User: The target is a putative transcriptional regulator from Herbiconiux: MGGLPVCDVEVVYSVLGIDPARPELLRTLLALGPTTVEAAARAAGLSDGAALQRDVDELVAAGLVHETADAGERLFTADATAIEAMFHSLWRHIDRFGI

The starting nanobody, numbered sequentially, is: QVQLQESGGGLVQPGGSLRLSCAASGRIPSNSLYSWFRQAPGKEREFVAVALLLLDFAFYADSVQGRFTVSRDDAKNTVYLQMNSLKPEDTAVYYCAIIQLLGGPSFYRYWGQGTQVTVSS

The predicted pose of the binder on its target:
């Protein structure tokens, strides 16, 4: 889903609305550039573990984060264009209910 | 419960600048959206700008794109609308609103009371 013009509202809310770890993880990945889950967790003050890895995997599946490999390490990079599209989709959802 | 108060409106000549402030009382979750709307006499309220400031993204109405910018001062719990190159068509009451996301596709909106901007020679 990276770079898609419209994002499913349920996906947007799963990223932004309920779990505070996911928006903090996105903010951290945007700031750091390509990094490991462990380094991102430390920078964001999040617990590193199965729950965080699940959050990262869901962000990758949503197209908001991309995984690459470098020297045997798994690196994750936030896709700023995809994240902006998610924001526009969220705003479109809110705007349709009026002000 | 959040309360919003806009300030910084006034009378300005075409081509001038103003900075509007929106001071919030109470805690605002970091994943909230900050928005500005305006309403000219006899017209419906219209969208000006919305920002997801946690991630530094903002979206602007075409009529203000490139002239208006949203920013924040976290220490003061205040959001700003910088308005440059003002035109008579920008004359309106400006409202800030904060949108708090809730579980599922729900959200909560808090509105300010508005501040008048008048652009006239």
């Amino acid at each position: 889903m990276g770079g898609l013009p419209v994002c499913d509202v349920e996906v947007v809310y799963s990223v932004l609305g309920i779990d505070p770890a996911r928006p903090e993880l996105l903010r951290t990945l945007l700031a750091l550039g390509p990094t490991t889950v462990e380094a991102a967790a430390r920078a964001a003050g999040l617990s590193d573990g199965a729950a965080l890895q699940r959050d990262v995997d869901e962000l990758v599946a949503a197209g908001l984060v991309h995984e690459t490999a470098d020297a045997g390490e798994r690196l994750f990079t936030a896709d700023a264009t995809a994240i902006e599209a998610m924001f526009h989709s969220l705003w479109r959802h809110i705007d349709r209910f009026g002000i | 419960q959040v309360q919003l108060q806009e300030s910084g409106g006034g009378l300005v000549q075409p081509g001038g600048s103003l900075r509007l402030s929106c001071a919030a009382s109470g805690r605002i979750p970091s994943n909230s959206l900050y928005s500005w709307f305006r309403q000219a006499p006899g017209k419906e309220r219209e969208f000006v700008a919305v920002a997801l400031l946690l991630l530094d993204f903002a979206f602007y109405a075409d009529s203000v794109q490139g002239r208006f910018t949203v920013s924040r001062d976290d220490a003061k719990n205040t959001v700003y609308l910088q308005m440059n190159s003002l035109k008579p068509e920008d004359t309106a009451v400006y409202y800030c609103a904060i949108i708090q996301l809730l579980g599922g596709p729900s959200f909560y909106r808090y509105w300010g009371q508005g501040t008048q901007v008048t652009v006239s020679s």

Expert: All structures and binding effects here come from computer prediction, not from measurement.

User: What happens with L33Y in the binder's CDR1 together with L55K in CDR2?

Expert: The pair is predicted to destabilize the complex severely. In the parent, L33 rests against target F87 and L90, and L55 against target L26 and R27. The variant has no reliable pose, so its contacts are unknown. Tyrosine may crowd the first site, or lysine may be repelled by R27, but the two effects cannot be separated.

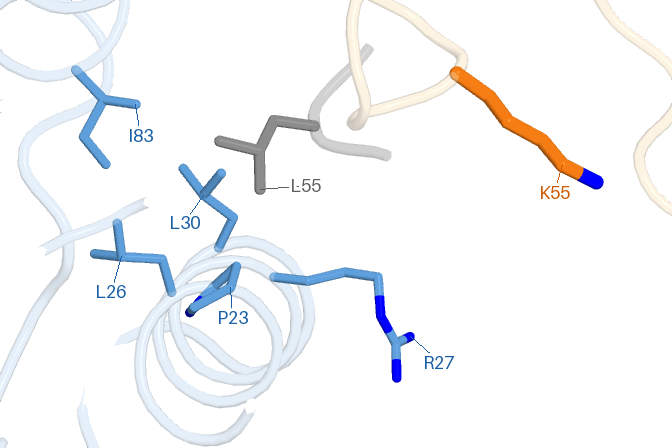
L55K overlaid on the parent's pose near target P23, L26, R27, L30 and I83, with old side chains gray, new ones orange and target residues blue. These views use one predicted model apiece and draw its polar contacts as dashes; some don't hold up in repeat predictions, and the text doesn't count them.

User: What about A51L in CDR2?

Expert: It is expected to hurt. Alanine and leucine both only graze target F87, so the extra bulk adds no packing. Meanwhile, binder R45 loses contact with target I99, and binder S106 loses its backbone hydrogen bond to target Y13. The larger side chain may shift how the nanobody sits.

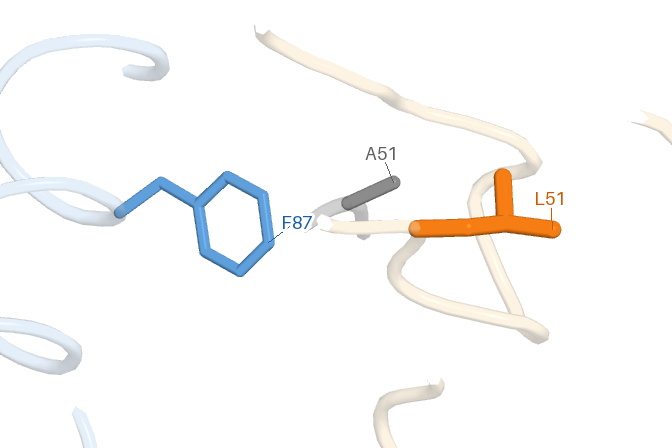
A51L beside target F87.

User: And L54R, further along that loop?

Expert: This edit is predicted to destabilize the complex. Leucine lies against target P23, whereas arginine merely brushes target E24 and R27, forming no salt bridge. Binder R109 gains a hydrogen bond to the backbone of target I94, but contacts with target L90 and I99 are lost. Trading a nonpolar contact for an unpaired charge seems a poor exchange.

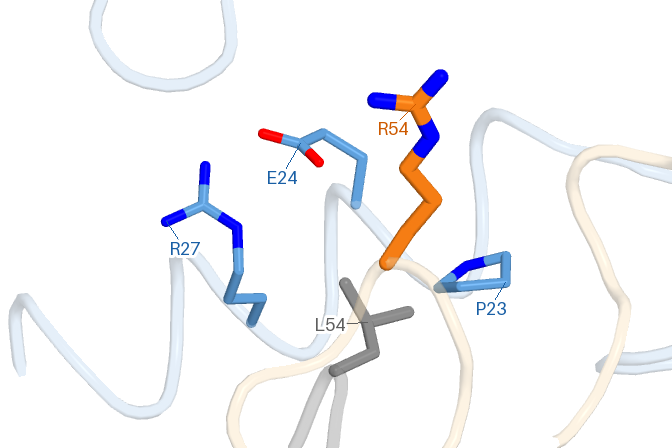
L54R with target P23, E24 and R27.

User: How does L52N in CDR2 fare?

Expert: It is expected to hurt badly, and no dependable pose emerges. The parent's L52 spans target L16 and F87, hydrophobic residues on separate helices. Asparagine is close to leucine in size, but its amide would probably give up water there without finding hydrogen-bond partners.

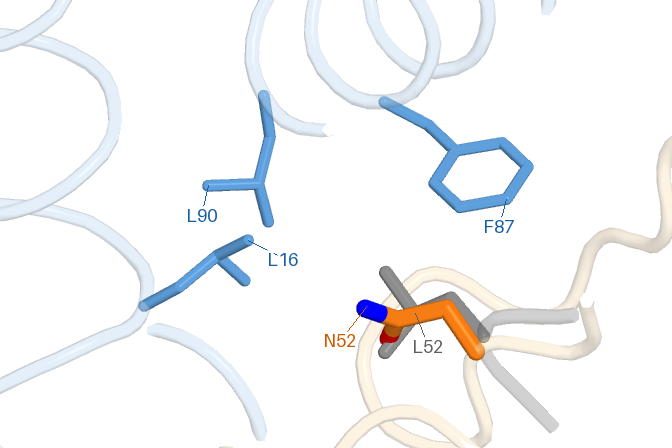
L52N placed on the parent's pose, with target L16, F87 and L90.

User: What does L52Q do at the same position?

Expert: Glutamine is also predicted to destabilize the complex, though less than asparagine. It keeps the contact with target F87 but lets go of L16. Binder N31 and L54 pick up contacts with target G17 and E24, while binder F59 leaves target W91 and the S106 hydrogen bond disappears. Glutamine's extra methylene may preserve some of the nonpolar packing.

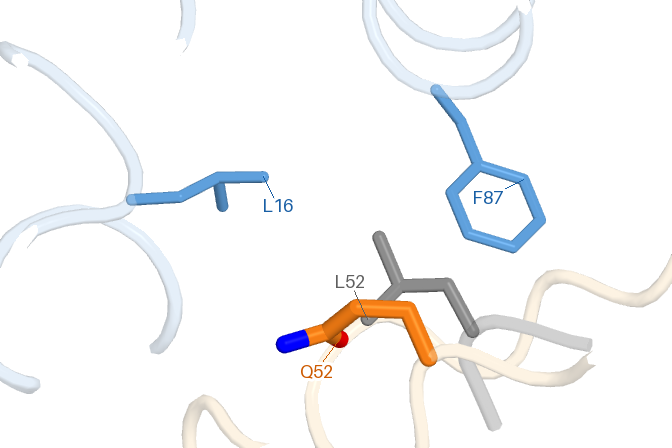
L52Q with target L16 and F87.

User: What if L55S and F57G are combined in CDR2?

Expert: Together they are expected to hurt greatly. Besides L55's contacts with target L26 and R27, the parent has F57 spread over target L30, A80, I83, E84 and F87. The variant cannot be placed with confidence. Both edits remove nonpolar surface, and glycine may loosen the loop, but neither can be blamed individually.

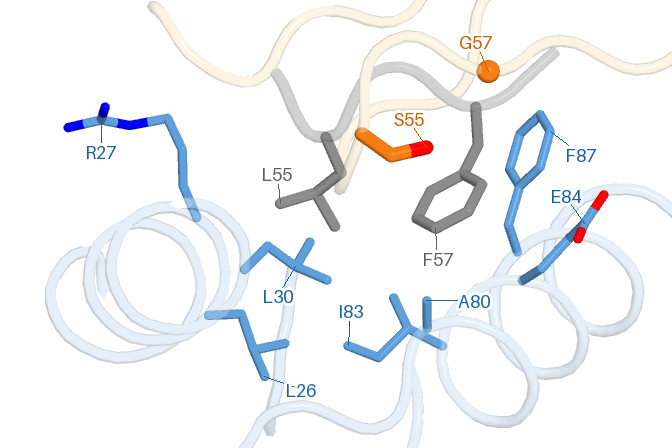
L55S and F57G superimposed on the parent's pose, with target L26, R27, L30, A80, I83, E84 and F87.

User: What is the effect of F59H in CDR2?

Expert: It is predicted to stabilize the complex, and this design becomes the parent. Phenylalanine touches target F87, H88 and W91, while histidine retains F87 and H88. Binder N31 gains a hydrogen bond to the backbone of target G17, yet some packing on W91 and F87 is lost elsewhere. The contacts do not readily explain the gain, though a smaller, more polar ring may suit the neighborhood of H88.

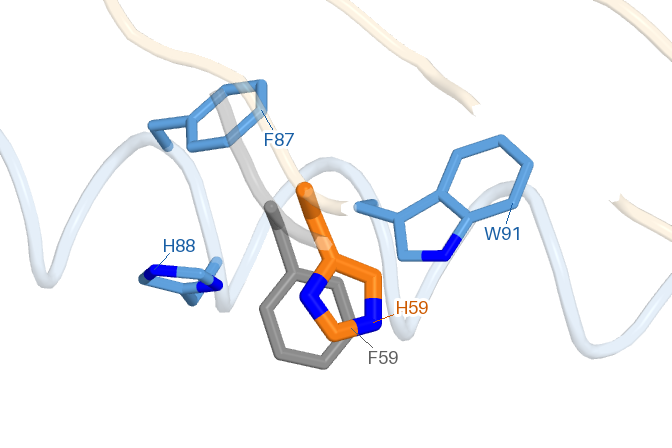
F59H with target F87, H88 and W91.

User: What about the binder's I99M, in CDR3?

Expert: That edit is expected to hurt. Both side chains contact target I94, so the visible changes lie elsewhere. The target's own I99 moves from binder F37 and R45 to binder F107 and R109, and F107 loses target F97. Flexible methionine may support this region less well than branched isoleucine.

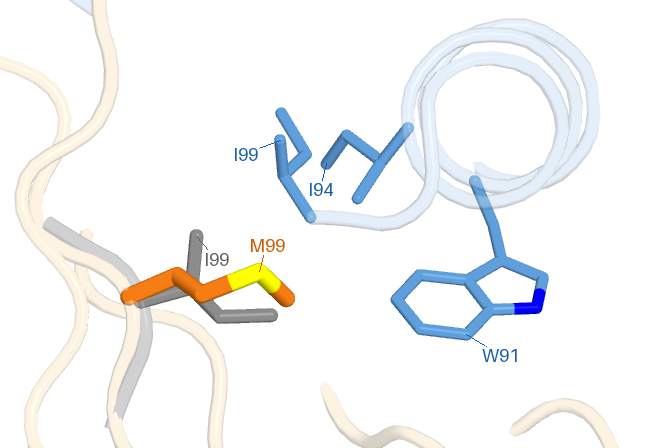
Binder I99M with target W91, I94 and I99.

User: And F57V with A58S in CDR2?

Expert: The pair is expected to help, and both edits are carried forward. Valine keeps phenylalanine's contacts with target E84 and F87 but gives up I83, which binder L55 now reaches. S58, like the alanine before it, scarcely meets the target. A smaller hydrophobic residue at 57 may let the loop settle better, although serine's share is unknown.

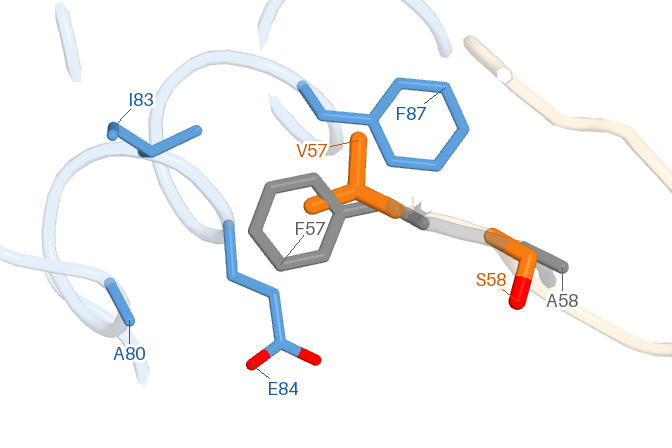
F57V and A58S with target A80, I83, E84 and F87.

User: How does L52N behave in this parent?

Expert: Again it is predicted to destabilize the complex severely, leaving no trustworthy pose. L52 still bridges target L16 and F87 in the parent, and the edits at 57 to 59 apparently do nothing to make that site accept a polar amide.

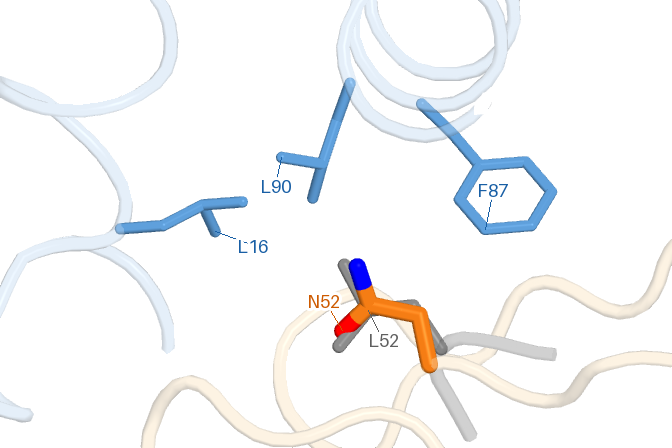
L52N overlaid on the parent's pose, with target L16, F87 and L90.

User: And L54R in this background?

Expert: Here it is expected to hurt badly, more than before. The parent's L54 now lies against both target P23 and R27, so there may be more packing to lose, and arginine would bring like charges together. With the variant's pose uncertain, that remains an inference.

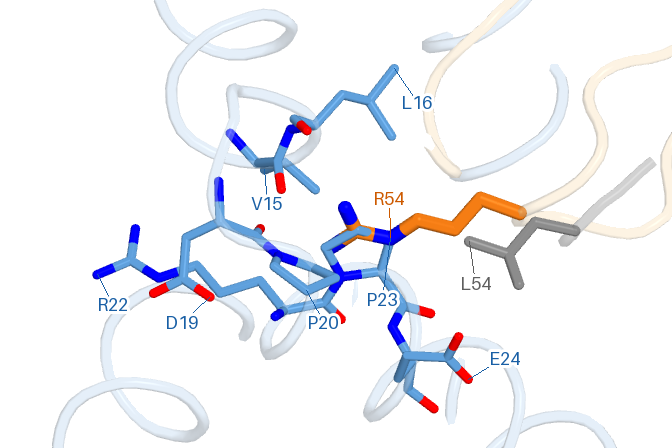
L54R placed on the parent's pose, with target V15, L16, D19, P20, R22, P23 and E24.

User: What does S106R do in CDR3?

Expert: Predicted stability is essentially unchanged, so the parent stays. Serine and arginine both hydrogen-bond to target Y13 through their backbone, which probably explains why the side chain matters little. Binder L55 gains target L30, while binder P105 loses its own bond to Y13.

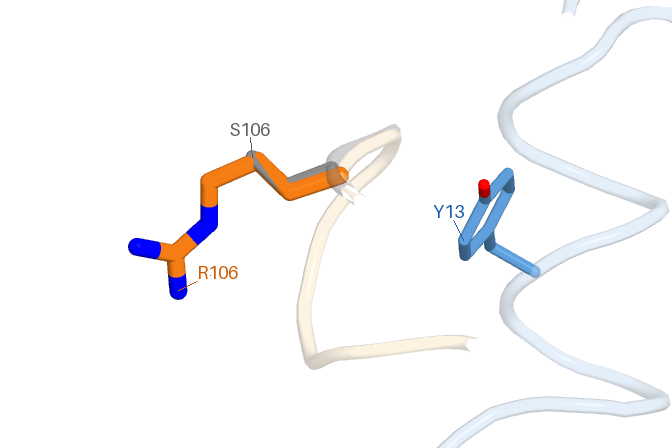
S106R beside target Y13.

User: What if V57F and H59F restore both phenylalanines?

Expert: A large destabilization of the complex is predicted. F57 adds target L30 and I83 to valine's contacts, and F59 adds target M1 to histidine's, while binder L55 loses I83. Touching more of the target is therefore no guarantee of improvement, and the two rings may crowd this face. Since S58 remains, serine alone seems unlikely to account for the earlier gains.

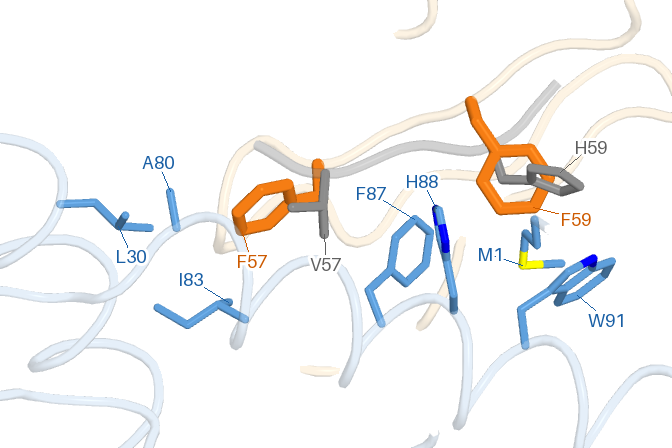
V57F and H59F with target M1, L30, A80, I83, F87, H88 and W91.

User: How about L52Y together with L54I?

Expert: This combination is expected to hurt greatly, and its pose is unresolved. It replaces the leucine on target L16 and F87 and the one on target P23 and R27. Tyrosine brings bulk and a hydroxyl, while isoleucine moves the branch toward the backbone. Either could spoil the fit.

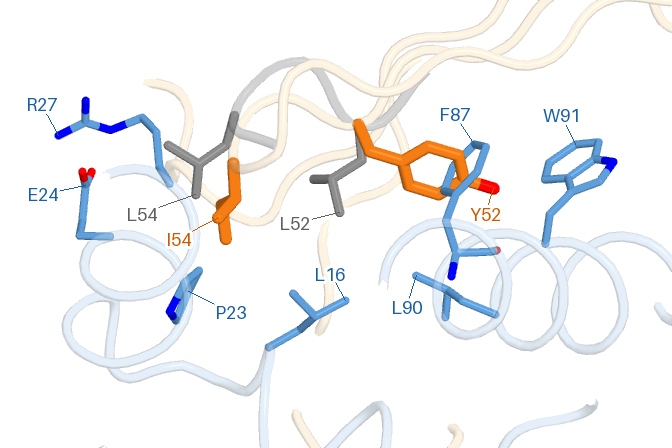
L52Y and L54I superimposed on the parent's pose, with target L16, P23, E24, R27, F87, L90 and W91.

User: What happens with R109I in CDR3?

Expert: The edit is predicted to stabilize the complex and joins the parent. Arginine hydrogen-bonds to the backbone of target G98, whereas isoleucine packs against target I99, in the loop ending the chain. Binder W111 gives up that same residue, and binder L33 and P105 lose contacts with target F87 and Y13. Direct hydrophobic packing may be worth more here than a hydrogen bond from a long, flexible side chain.

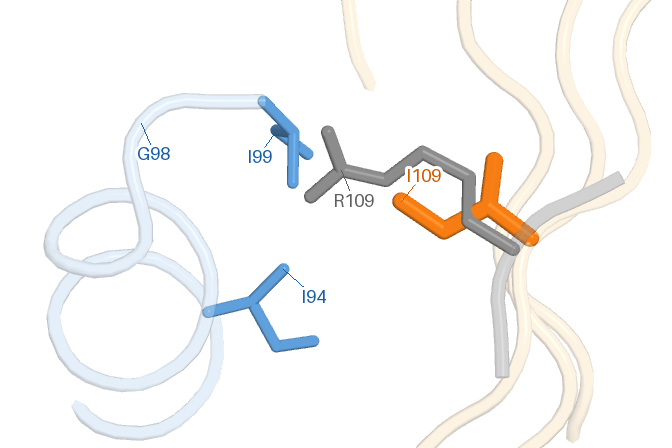
R109I with target I94, G98 and I99.

User: And L102V in the same loop?

Expert: It is expected neither to help nor to hurt, and L102 is retained. Both side chains only skim target Y13, and no other contact changes. The position appears too peripheral for this small trim to matter.

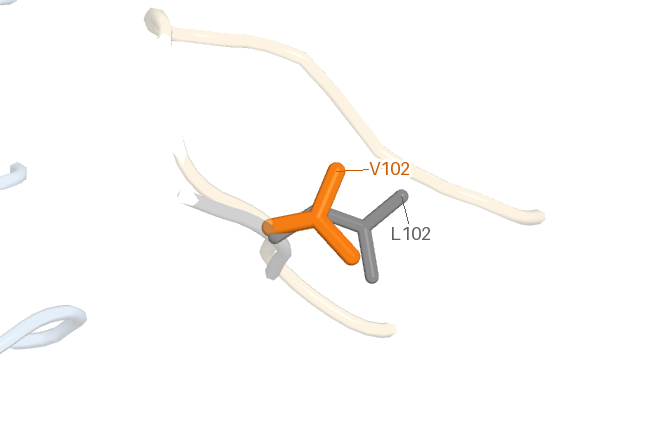
L102V, with no target residue near enough to be drawn.

User: What about V50Y in CDR2?

Expert: Tyrosine is predicted to destabilize the complex strongly. Like valine, it contacts target W91, and binder F37 and W111 even gain contacts with target W91 and I99. These changes do not explain the penalty. One possibility is that the large ring strains a space suited to valine.

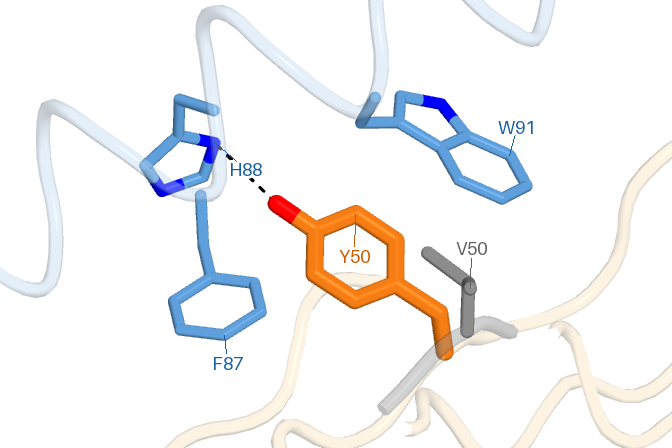
V50Y with target F87, H88 and W91.

User: How does H59R compare with the parent?

Expert: No real change in stability is predicted, so histidine stays. In this parent it contacts target H88, while arginine lies against target W91 instead. One contact seems to substitute for the other, suggesting that this position accepts different polar side chains.

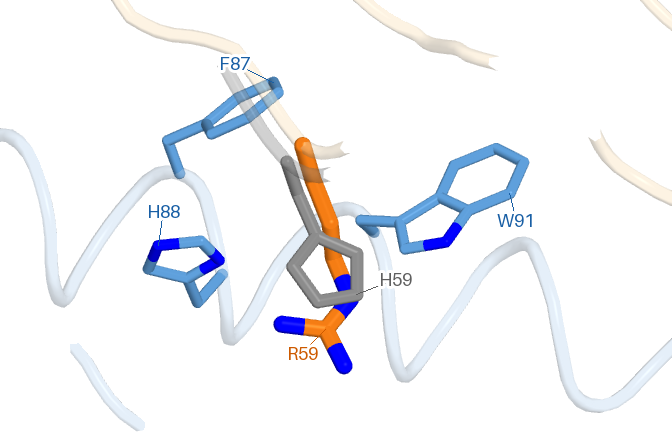
H59R with target F87, H88 and W91.

User: And L52W?

Expert: It is expected to hurt. Tryptophan keeps leucine's contacts with target L16 and F87 and extends to P23, M86 and L90. Binder L33 and H59 also regain target F87 and W91. However, binder N31 loses its hydrogen bond to the backbone of target L16, and binder L101 no longer reaches that residue. The bulky ring may push its neighbors away, so size seems to matter here as well as hydrophobicity.

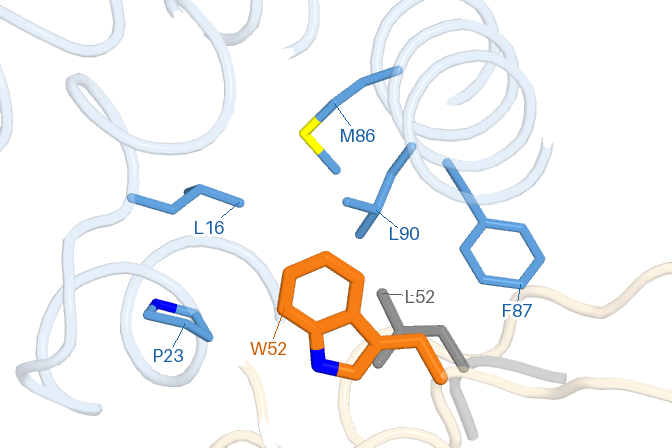
L52W with target L16, P23, M86, F87 and L90.

User: Which design is best overall?

Expert: The one carrying F57V, A58S, F59H and R109I. Its interface is modelled with confidence, and it is predicted to form a far more stable complex than the starting nanobody. Its sequence is: QVQLQESGGGLVQPGGSLRLSCAASGRIPSNSLYSWFRQAPGKEREFVAVALLLLDVSHYADSVQGRFTVSRDDAKNTVYLQMNSLKPEDTAVYYCAIIQLLGGPSFYIYWGQGTQVTVSS

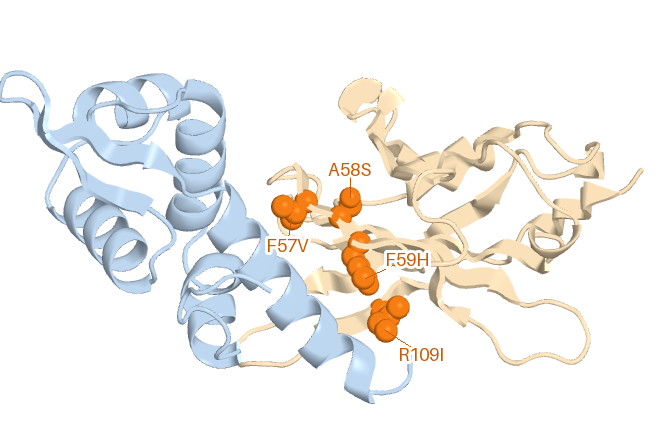
The final complex, with the target pale blue, the binder pale orange and side chains that differ from the start as orange spheres.

User: What does this target want from a binder?

Expert: The predictions favor moderately sized hydrophobic side chains against its helices. In CDR2, that means leucine at 52 between target L16 and F87, leucine at 54 on P23 and R27, and valine at 50 on W91. Binder L55 and V57 cover target L26, R27, I83, E84 and F87, though these two were edited only in pairs. Near target H88 and W91, position 59 favors histidine or arginine.

In CDR3, isoleucine is favored at 99, against target I94, and at 109, against target I99. Binder L101, P105 and F107 add packing, and N31, P105 and S106 supply hydrogen bonds involving backbone atoms. Of these, only 106 was varied, and it appears tolerant, as does 102.

The predictions argue against polar amides or tryptophan at 52, arginine at 54, extra bulk at 50 or 51, methionine at 99, and phenylalanines at both 57 and 59. Throughout, they favor a side chain that fits alongside its neighbors over one that simply touches more of the target.